The target, an EfeO-type cupredoxin-like domain-containing protein from Baekduia: MIADAPQPVVAHAATATATATATATATTTAVGVGEREFAIAVYRPRVGVGTLRFSVRNLGEDDHDLVVRRAGRTVGTLDLVRPGATGVLRLTLRRPGRYQLVCTLADHEARGMHAILRVLARRRAGT

The starting binder, a nanobody of 125 residues: QVQLVETGGGLVQAGGSLRLSCAASGRIFRLLSIAWFRQAPGTEREFVALINNDGDTNYADSVKGRFVISRDNDKNMAYLQMNSLKSEDTAIYYCGASRQTDPDVLLPPEEYDYWGQGTQVTVSS

The site centers on the target's strand residues R73 to L78 and L89 to T92, with loop residues such as D65, D79 and R94 nearby. The nanobody's CDR3 pairs backbone to backbone with the first strand, CDR1 lies by D79, and CDR2 reaches R73. Numbering is sequential along each chain. All structures and changes in binding described here are computed, and none has been confirmed by measurement.

The first trial is L31S in CDR1, where the binder's leucine makes a backbone hydrogen bond to target T77. Next to the starting design, the variant is predicted to bind worse, and the swap is dropped. No reliable pose emerges. Serine could make the same backbone bond, so the loss of side-chain bulk may be what matters.

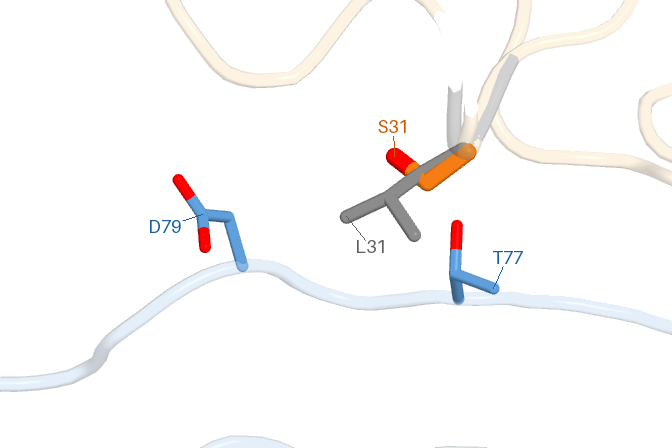
L31S laid onto the starting pose by target T77 and D79, with the old side chain gray, the new one orange and target residues blue. Dashes in these pictures mark polar contacts in a single prediction; the text goes by what most predictions agree on, which may be fewer bonds.

The next trial pairs L31R with D104S, in CDR3, where the aspartate forms a salt bridge with target R95. The variant's predicted affinity is far higher than that of the starting design, and it becomes the current lead. R31 forms a salt bridge with target D65, rests against T77 and hydrogen-bonds to the target's T104, while the binder's S104 only grazes R94 and R95. A long cation suits this acidic patch, though the two swaps cannot be credited separately.

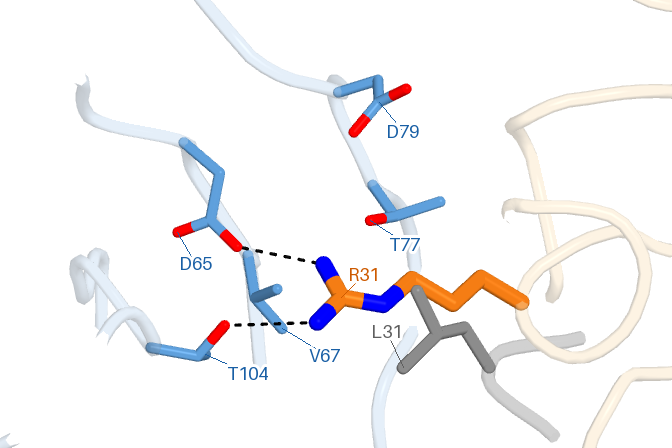
L31R among target D65, T77, D79 and T104.

Q100N shortens a CDR3 glutamine that lies against target L91 and hydrogen-bonds to the backbone of T92. In this variant, the modelled bond with the target is far weaker than in the current lead, so Q100 stays. The complex cannot be placed with confidence. Asparagine keeps the amide but probably holds it short of T92.

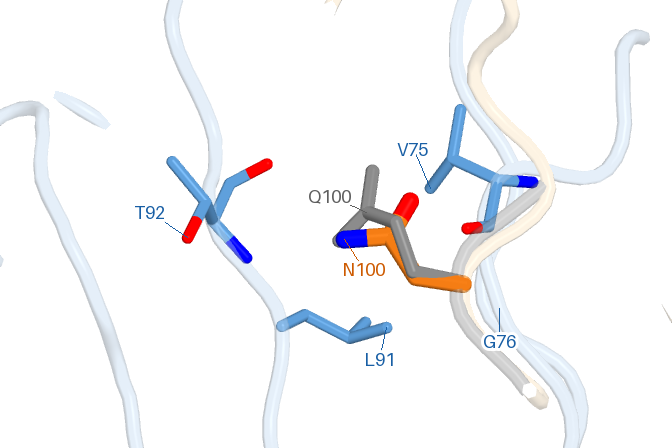
Q100N laid onto the earlier pose near target V75, L91 and T92.

E111Q neutralizes a CDR3 glutamate that forms a salt bridge with target R90. The swap yields a binder predicted to grip far less firmly than the current lead, and is discarded. Its pose is uncertain, but since the two side chains are nearly the same shape, the missing charge is the likely cause.

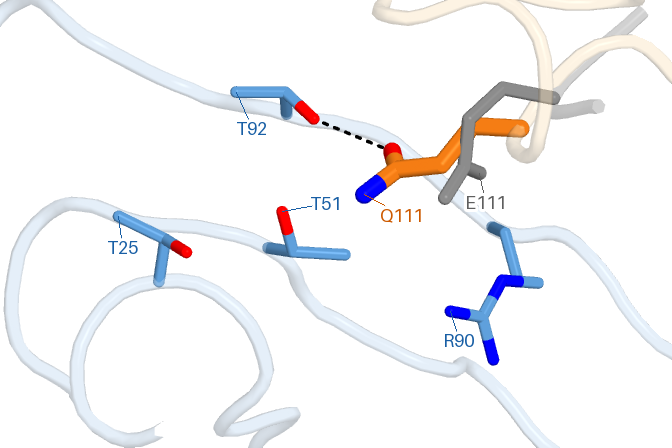
E111Q near target R90 and T92.

T101S trims a CDR3 threonine that hydrogen-bonds to the backbone of target T74, V75 and G76, leans on V75 and pairs with its main chain. Next to the current lead, the variant is expected to bind worse and is set aside. Serine keeps the main-chain pairing and touches T74 and V75, but the other hydrogen bonds vanish, as does the salt bridge from binder R27 to target D79. Threonine's methyl group may help aim its hydroxyl.

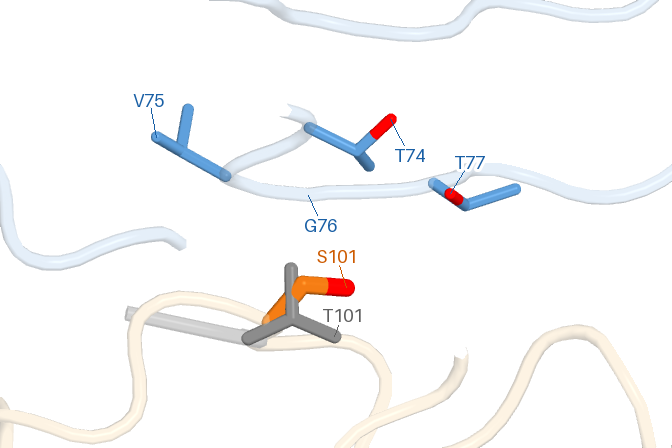
T101S beside target T74 to T77.

T101H puts an imidazole ring in place of the same threonine. Predicted affinity is higher than that of the current lead, which this variant replaces. H101 keeps the pairing with V75, lies along target T74 to T77 and hydrogen-bonds to T77. The pose shifts, and binder R31 takes over from R27 in bridging to target D79. A larger polar side chain seems to cover this strand more fully than threonine or serine.

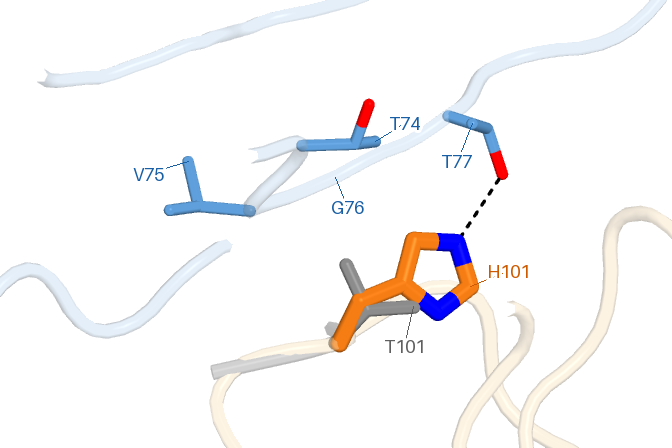
T101H beside target T74 to T77.

R99Y replaces a CDR3 arginine that pairs with the backbone of target T77, rests on T77 and L89, and forms a salt bridge with D79. The computed bond with the target is weaker than in the current lead, and R99 is kept. In a shifted pose, tyrosine retains the T77 contacts but loses L89 and the salt bridge, suggesting that bulk cannot stand in for charge and reach.

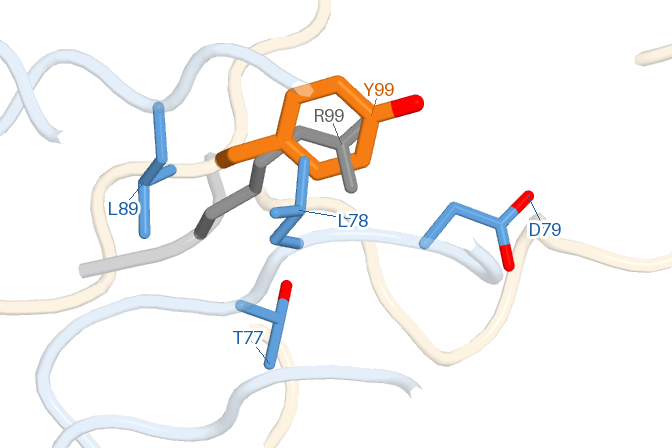
R99Y near target T77, D79 and L89.

The following trial combines R31Y, D54W and S104E. Beforehand, R31 bridges to target D65 and D79 and makes a backbone bond to T77, D54 in CDR2 has no lasting contact, and S104 hydrogen-bonds to target R94. Together the swaps yield a binder predicted to grip more firmly than the current lead, and all three are carried forward.

The pose moves again. Y31 keeps the backbone bond, hydrogen-bonds to D65 and covers D65, T77 and D79. W54 lies against target R73 and T74, hydrogen-bonding to the latter, and E104 rests on R94. Binder Q100 gains a bond to the backbone of target V75, and binder D102 a salt bridge with R94. This trial alone cannot say which swap helps.

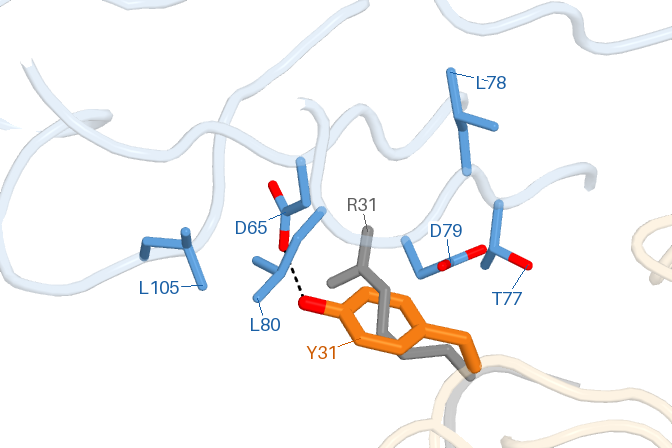
R31Y near target D65, T77 and D79, with the old binder laid onto the new pose.

Y31L removes the ring and hydroxyl that meet target D65, T77 and D79. Next to the current lead, the variant is predicted to bind far worse, so tyrosine stays. Leucine keeps the backbone bond to T77 and touches D79 but loses D65, and as the pose shifts, binder Q100 lets go of target V75. The position appears to need a polar tip that reaches D65.

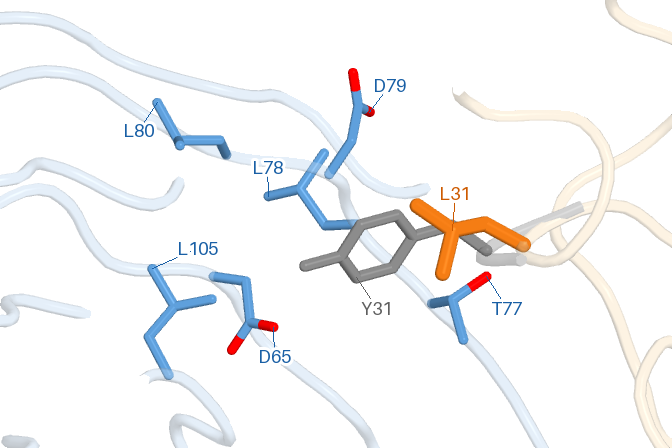
Y31L near target D65, T77 and D79.

L107P alters a CDR3 leucine with no persistent target contact. Modelled affinity is far lower than that of the current lead, and the swap is rejected. Proline makes no steady contact either, so direct contacts do not explain the result. It may reshape the loop, since the pose shifts and the links from binder Q100 to target V75 and binder D102 to target R94 disappear.

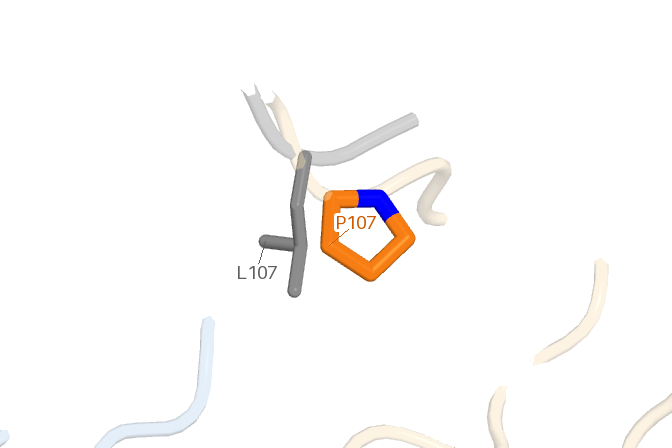
L107P with the old binder laid onto the new pose and no target residue close enough to draw.

R99K exchanges one cation for another, where the arginine pairs with target T77, lies across T77, L78 and L89, and bridges to D79. The predicted bond is far weaker than in the current lead, and the swap is not kept. In an altered pose, lysine holds only the backbone pairing and the L89 contact. Charge alone seems insufficient without arginine's length and flat guanidinium group.

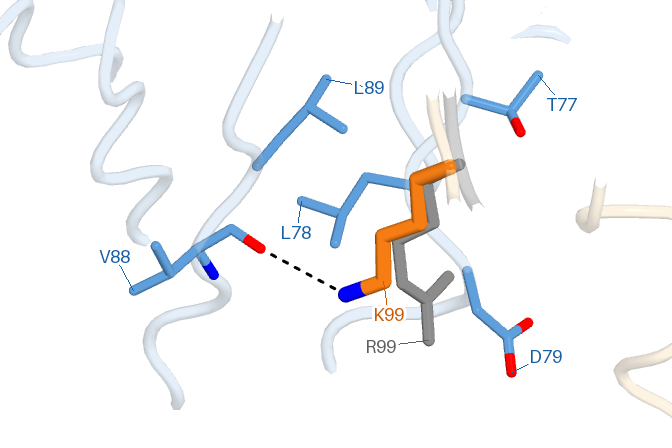
R99K near target T77, L78, D79 and L89.

R99A cuts the same arginine, with its packing and its salt bridge to target D79, back to a methyl group. This yields a binder expected to grip far less firmly than the current lead, which stands. No dependable pose is found, consistent with the side chain anchoring the loop.

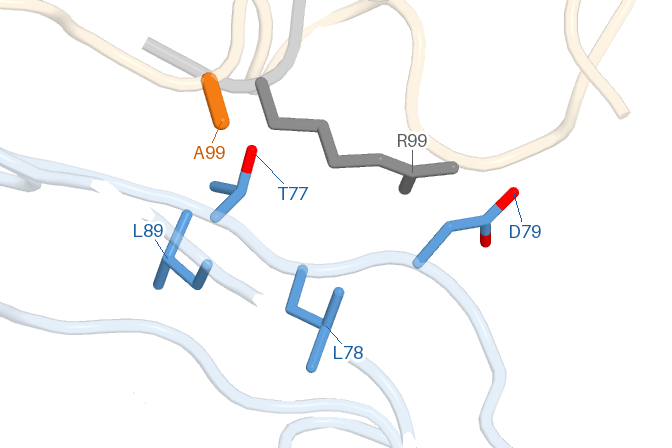
R99A near target T77, L78, D79 and L89.

Y31H offers a smaller ring where tyrosine covers target D65, T77 and D79. Next to the current lead, the variant is predicted to bind far worse and is dropped. Its placement is unresolved. Histidine is aromatic and polar, but may be too short to reach D65 as tyrosine and arginine do.

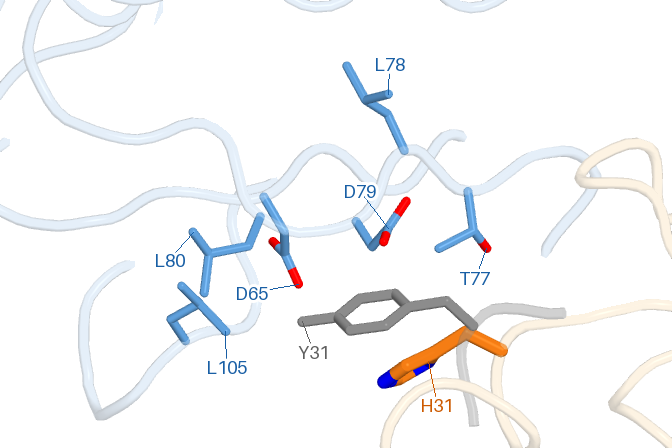
Y31H near target D65, T77 and D79.

E104P replaces the CDR3 glutamate resting on target R94. Computed affinity is far lower than that of the current lead, so E104 remains. There is no trustworthy pose to inspect. Since earlier leads accommodate aspartate and serine here, proline's constraint on the backbone may matter more than the lost charge.

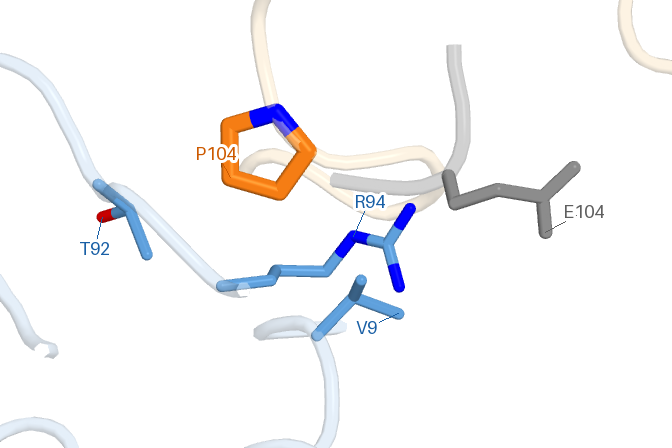
E104P laid onto the earlier pose near target T92 and R94.

W54D restores the original CDR2 aspartate in place of the tryptophan that lies on target R73 and T74 and hydrogen-bonds to T74. The predicted bond is stronger than in the current lead, and the variant takes its place. With a shift in pose, D54 forms a salt bridge with R73 and hydrogen-bonds to both the side chain and backbone of T74, while binder N53 settles against T74. A small anion seems to suit this spot better than a large ring, and the earlier three-swap gain probably did not come from tryptophan.

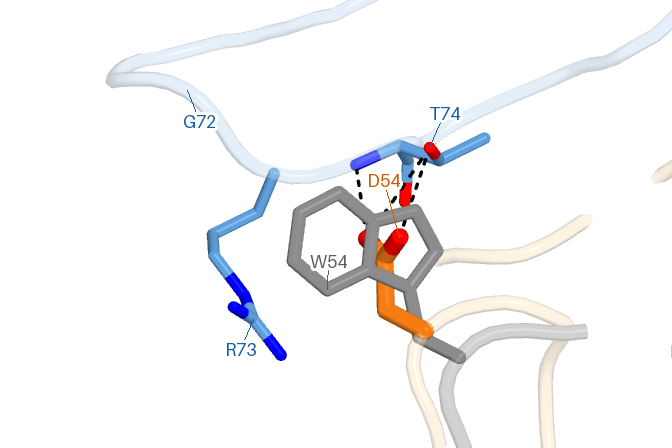
W54D beside target G72, R73 and T74.

This variant is the best overall. It differs from the start by L31Y, T101H and D104E, has a confidently modelled interface, and is predicted to bind far better.

Its sequence: QVQLVETGGGLVQAGGSLRLSCAASGRIFRYLSIAWFRQAPGTEREFVALINNDGDTNYADSVKGRFVISRDNDKNMAYLQMNSLKSEDTAIYYCGASRQHDPEVLLPPEEYDYWGQGTQVTVSS

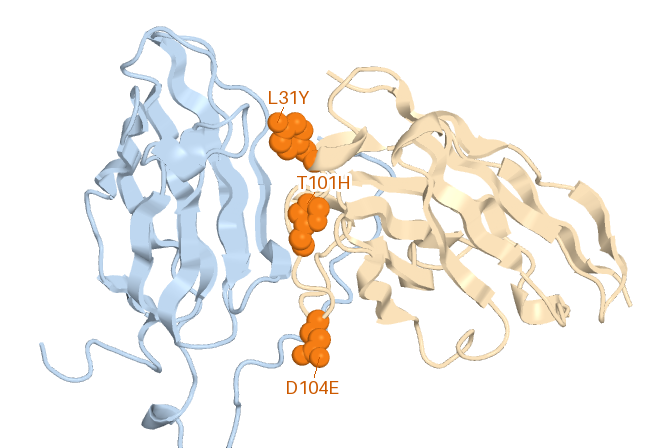
The final complex, with the target pale blue, the binder pale orange and side chains that differ from the start as orange spheres.

For this target, the predictions favor a CDR3 that pairs with the backbone of V75 and T77. That loop does best with arginine at 99 to meet target D79, glutamine at 100 to reach T92, and histidine at 101 to lie along the strand. Binder position 31 calls for a long side chain with a polar tip toward target D65, such as tyrosine. Acidic binder residues answer the target's arginines: D54 and D56 at R73, E111 at R90, and D102 and E104 at R94, although D56 and D102 are never varied. The predictions argue against shorter side chains at 31, 99, 100 and 101, tyrosine at 99, tryptophan at 54, loss of charge at 111, and proline at 104 or 107.